Researcher: The target is riboflavin synthase from Pseudomonadota: MFTGIIAAVGHITQRTPREAGVRLSIDAGSLDLSDVALGDSIACNGVCLTVVELGPRDFKVDVSPESLSCTVGLDGSGPLNLEKALRLADRLGGHLVSGHVDGVGEVLAFDAVGDNRRLVIRAPRELARYIARKGSITVNGVSLTTNTVDGCDFAINLIPHTLDNTTLHLLAPGAKVNLEVDLIARYAERMIKADATDSEVTA

The starting nanobody, numbered sequentially along its chain, is: QVQLVESGGGLVQSGDSLRLSCTASGRSSGIFRLGWYRQAPGKRRELVADIIGKRFTNYADSVKGRFTISRDNTKDTVYLQMNSLKPEDTAVYYCNAALFGQYPDYWGKGTQVTVSS

Modeller: All structures and binding effects here are computed predictions, not measurements.

Researcher: What do Phe32Leu in CDR1 and Phe56Tyr in CDR2 do together?

Modeller: They are predicted to destabilize the complex greatly. The binder's Phe32 lies against the target's His11, Ser77, Gly78 and Pro79, and its Phe56 against Ala8, Val9 and Asn165. The variant has no reliable placement, and either change could be responsible.

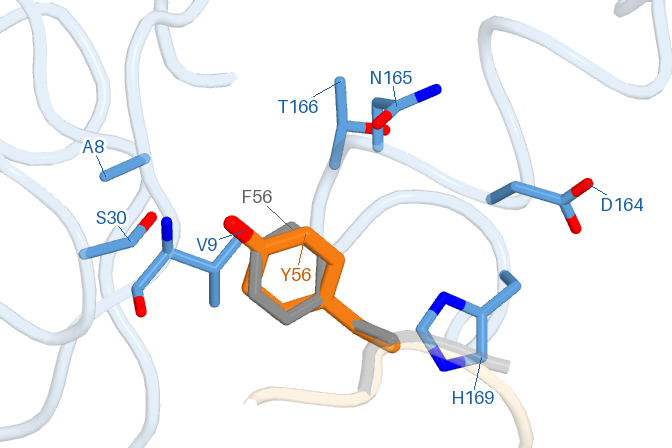
Phe56Tyr overlaid on the earlier pose near target Val9 and Asn165, with the old side chain gray, the new orange and target residues blue. These views use one predicted model apiece and draw its polar contacts as dashes; only those that persist from model to model count as bonds in the text.

Researcher: And Phe32His alone?

Modeller: A large predicted destabilization follows, with no dependable binding mode. Histidine is smaller and more polar, so it probably replaces the phenyl ring poorly against the target's His11 and Pro79.

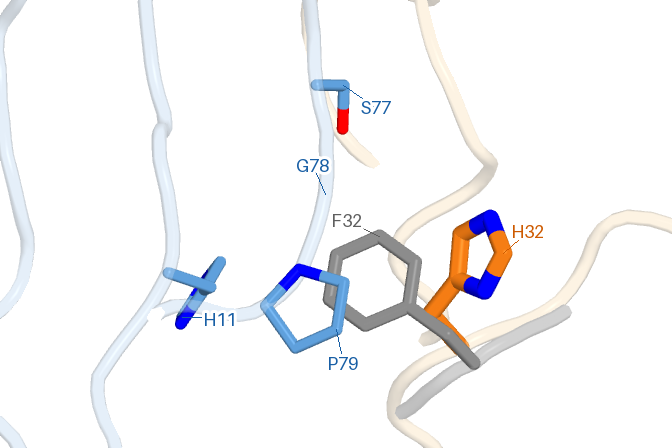
Phe32His overlaid on the earlier pose beside target His11 and Pro79.

Researcher: What about Lys54Thr in CDR2 with Gly101Asn in CDR3?

Modeller: This pair is predicted to stabilize the complex and becomes the incumbent. Both positions keep their backbone hydrogen bonds, 54 to the target's His169 and 101 to its Ser77 backbone, while the binder's Tyr103 loses contact with target Ile12. These contacts don't explain the gain.

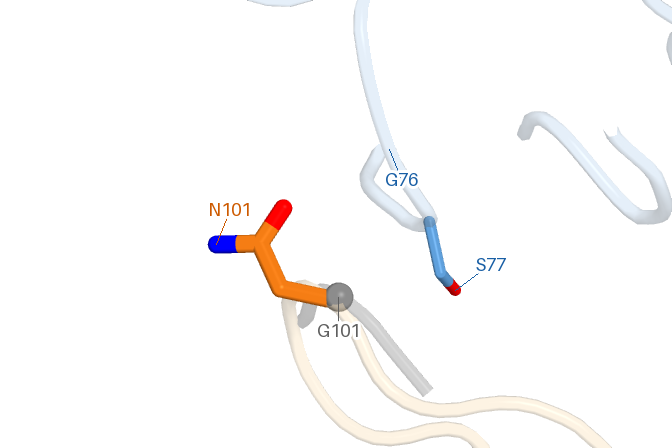
Gly101Asn beside target Gly76 and Ser77.

Researcher: How does Phe100Leu in CDR3 fare?

Modeller: It is predicted to destabilize the complex sharply, leaving its arrangement uncertain. Phe100 rests on the target's Gly78 and Pro79. Glycine and proline offer surfaces that suit a flat ring, which branched leucine may cover poorly.

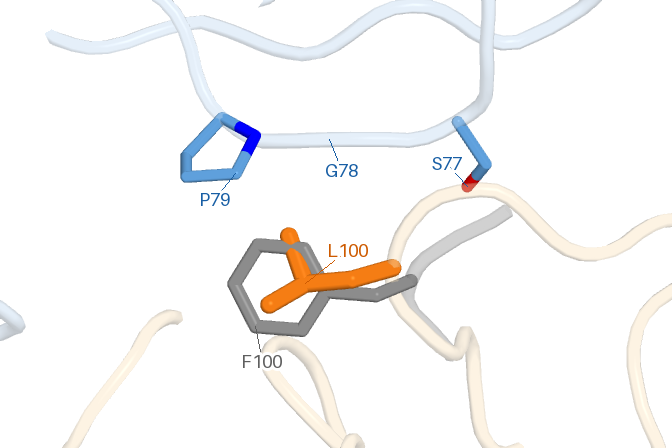
Phe100Leu beside target Gly78 and Pro79.

Researcher: And Asn101Asp?

Modeller: The prediction is a much less stable complex, without a trustworthy pose. Asn101 bonds to the target's Ser77 backbone to backbone, which aspartate could also do. Since glycine and asparagine are both accommodated, I suspect the negative charge.

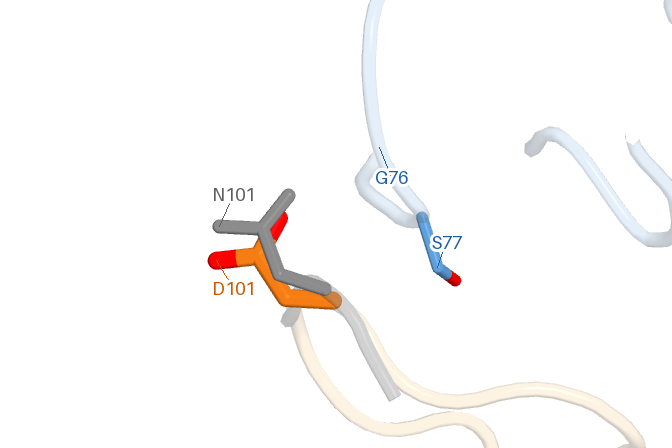
Asn101Asp beside target Gly76 and Ser77.

Researcher: What happens with Phe100Trp and Tyr103Asn, both in CDR3?

Modeller: Together they strongly destabilize the predicted complex, and no clear pose emerges. Tyr103 covers the target's Thr13, Gln14, Arg15, Gly76 and Ser77, and hydrogen bonds to the Ser77 backbone. Asparagine may cover too little, or tryptophan may be too bulky over Gly78 and Pro79.

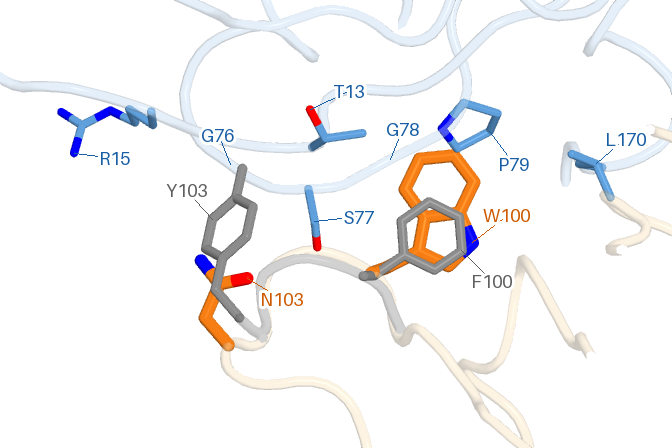
Tyr103Asn and Phe100Trp near target Thr13, Arg15, Ser77 and Pro79.

Researcher: What does Phe32Tyr do?

Modeller: It is predicted to destabilize the complex severely, with no credible placement. Only a hydroxyl is added, which suggests that the site by the target's His11 and Pro79 lacks room or a bonding partner for it.

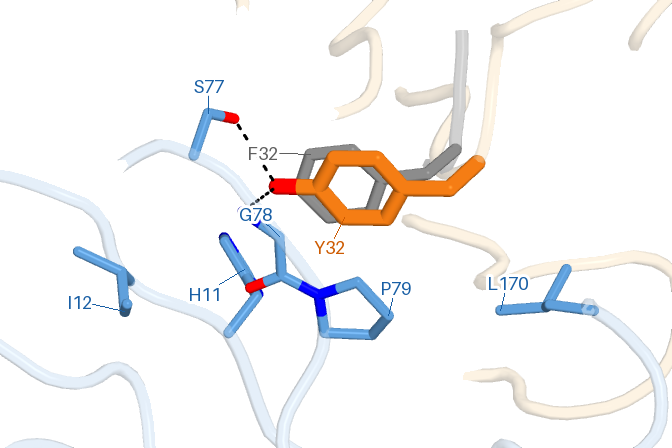
Phe32Tyr near target His11, Ser77, Gly78 and Pro79.

Researcher: How about Ile52Val in CDR2 with Tyr103Leu?

Modeller: The complex is predicted to be stabilized, so this is the new incumbent. Val52 retains isoleucine's packing on the target's Val9 and its backbone bond to His169. Leu103 gives up Arg15, Gly76 and the Ser77 hydrogen bond, but reaches Ile12 while still touching Thr13, Gln14 and Ser77. Nonpolar packing on that strand may matter more than the hydroxyl, though neither change is isolated.

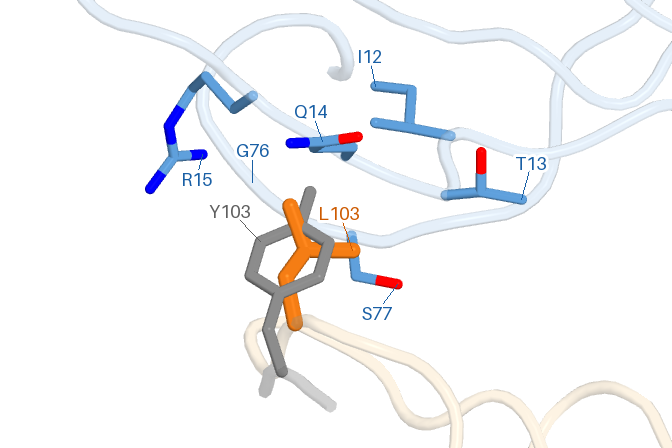
Tyr103Leu beside target Ile12, Thr13, Gln14 and Ser77.

Researcher: And Phe100Leu with Asp105Gly in CDR3?

Modeller: Predicted stability falls steeply, and the binder's position is unresolved. Glycine cannot make the side-chain hydrogen bonds available to Asp105, which bonds to the target's His11 in the incumbent. But Phe100Leu was already damaging alone, so this round says little about position 105.

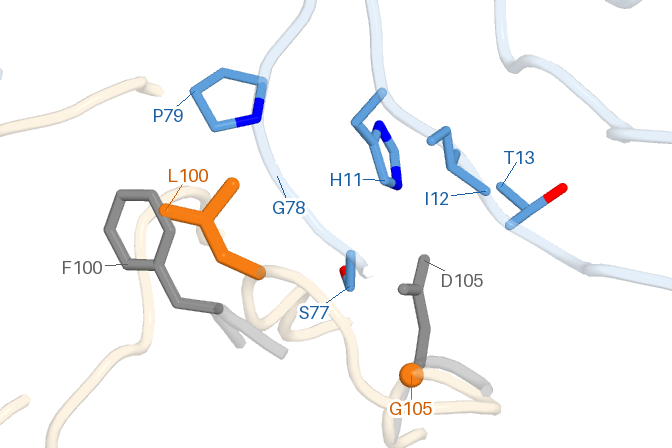
Phe100Leu and Asp105Gly overlaid on the earlier pose near target His11, Gly78 and Pro79.

Researcher: What about Phe32Asn with Arg55Gly in CDR2?

Modeller: They are predicted to destabilize the complex heavily, with no convincing pose. The binder loses the ring on target His11, Gly78 and Pro79. It also loses Arg55, which lies along the helical Leu163, Asp164 and His169 and forms a salt bridge with Asp164. Either loss might suffice.

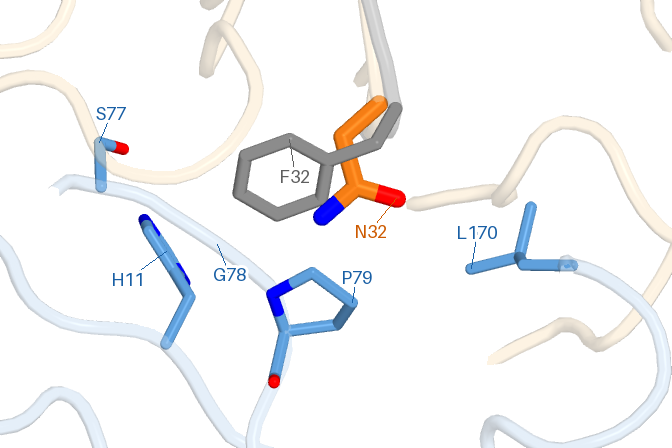
Phe32Asn overlaid on the earlier pose near target His11, Gly78 and Pro79.

Researcher: And Arg55Val with Phe56Leu?

Modeller: Predicted stability is essentially unchanged, and the incumbent stays. Val55 touches the target's Asp164 and His169 but loses Leu163 and the salt bridge. Leu56 keeps Val9 and Asn165 but not Ala8, and the binder's Thr54 loses its bond to His169. So the salt bridge appears dispensable here, unless leucine is compensating.

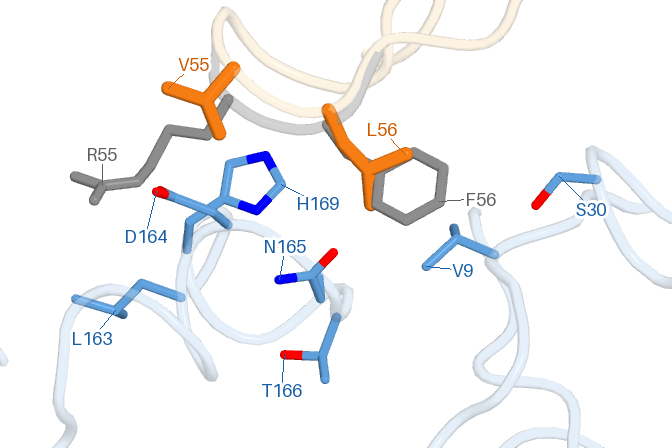
Phe56Leu and Arg55Val near target Val9, Asp164, Asn165 and His169.

Researcher: What comes of Arg55Gly with Gln102Asp in CDR3?

Modeller: A major destabilization is predicted, and the docking becomes uncertain. Glycine removes the side chain lying on the target's helix and may loosen CDR2. Gln102 only grazes target Ser77, but aspartate adds charge next to position 101. The two effects can't be separated.

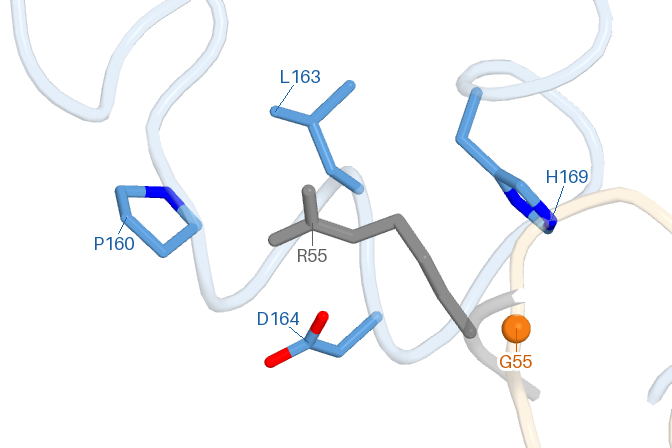
Arg55Gly overlaid on the earlier pose near target Leu163, Asp164 and His169.

Researcher: And Arg55Val with Gln102Leu?

Modeller: These are predicted to destabilize the complex greatly, with no well-defined pose. Val55 was tolerated alongside Leu56, so either it needs that neighbour or Gln102 matters more than its faint contact with target Ser77 implies.

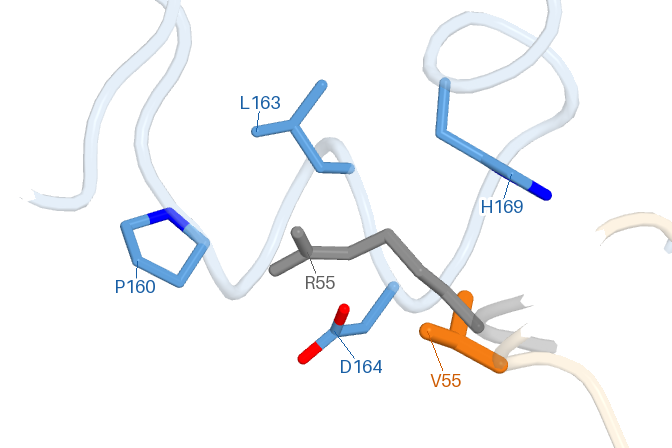
Arg55Val near target Leu163, Asp164 and His169.

Researcher: What does Phe56His do?

Modeller: It is predicted to stabilize the complex, and it takes over as the incumbent. Histidine gives up the target's Ala8, keeps Val9 and Asn165, and adds a hydrogen bond to the Asp164 backbone. A ring that both packs and bonds probably suits this partly polar site.

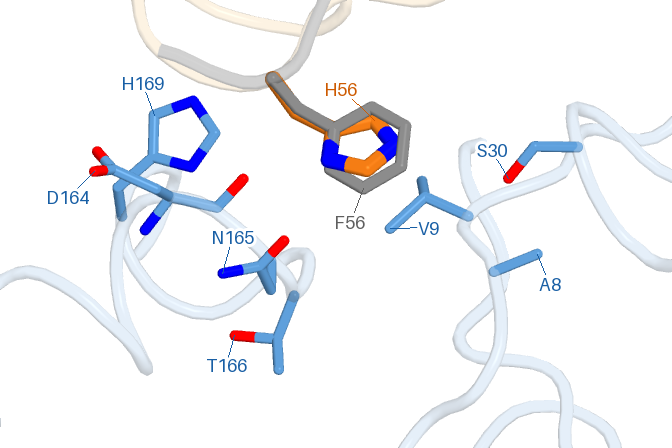
Phe56His near target Val9, Asp164 and Asn165.

Researcher: And Val52Leu with Phe100Ser?

Modeller: The pair is predicted to destabilize the complex drastically, leaving no reliable pose. Serine removes the ring from the target's Gly78 and Pro79, a likely cause given Phe100Leu. Leucine's different branching might also fit poorly against Val9.

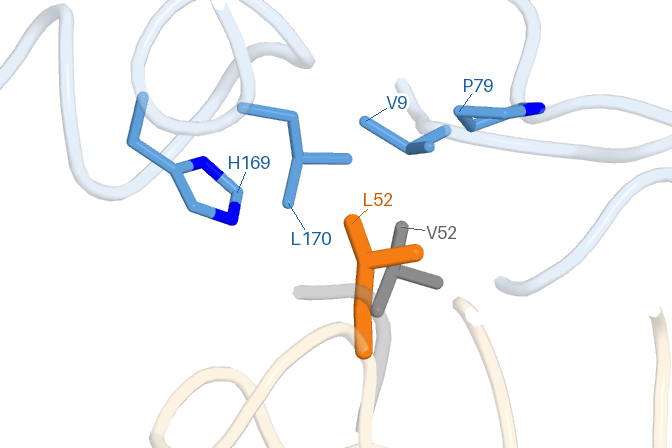
Val52Leu near target Val9 and His169.

Researcher: Which design is best overall?

Modeller: The one carrying Ile52Val, Lys54Thr, Phe56His, Gly101Asn and Tyr103Leu. Its interface is modelled with confidence, and it is predicted to form a far more stable complex than the starting design: QVQLVESGGGLVQSGDSLRLSCTASGRSSGIFRLGWYRQAPGKRRELVADIVGTRHTNYADSVKGRFTISRDNTKDTVYLQMNSLKPEDTAVYYCNAALFNQLPDYWGKGTQVTVSS

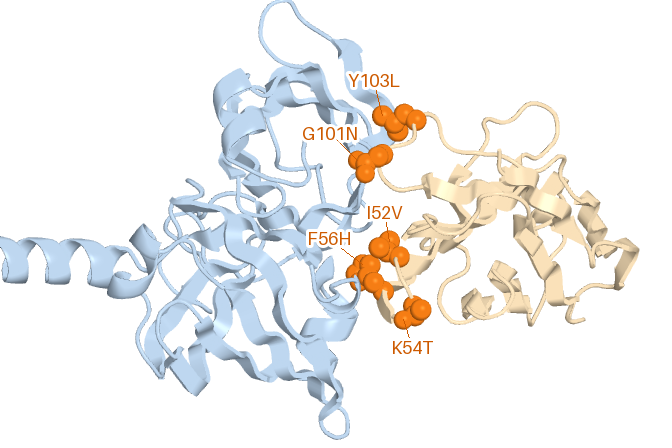
The final complex, with the target pale blue, the binder pale orange and the changed side chains as orange spheres.

Researcher: What does this target want from a binder?

Modeller: The predictions favor phenylalanine at binder positions 32 and 100, against the target's Gly78 and Pro79, with Phe32 and Arg33 also meeting His11. They favor a neutral residue at 101, whose backbone, like Leu99's, bonds to target Ser77. Leucine suits 103, along the strand from Ile12 to Arg15.

In CDR2, they favor valine or isoleucine at 52 against target Val9, backbone bonds to His169, and histidine at 56 to pack and bond to the Asp164 backbone. Arginine at 55 pairs with Asp164, though valine is tolerated beside Leu56.

The clearest things to avoid are histidine or tyrosine at 32, leucine at 100 and aspartate at 101. Glycine at 55 and replacements of Gln102 also look risky, but appear only in paired changes.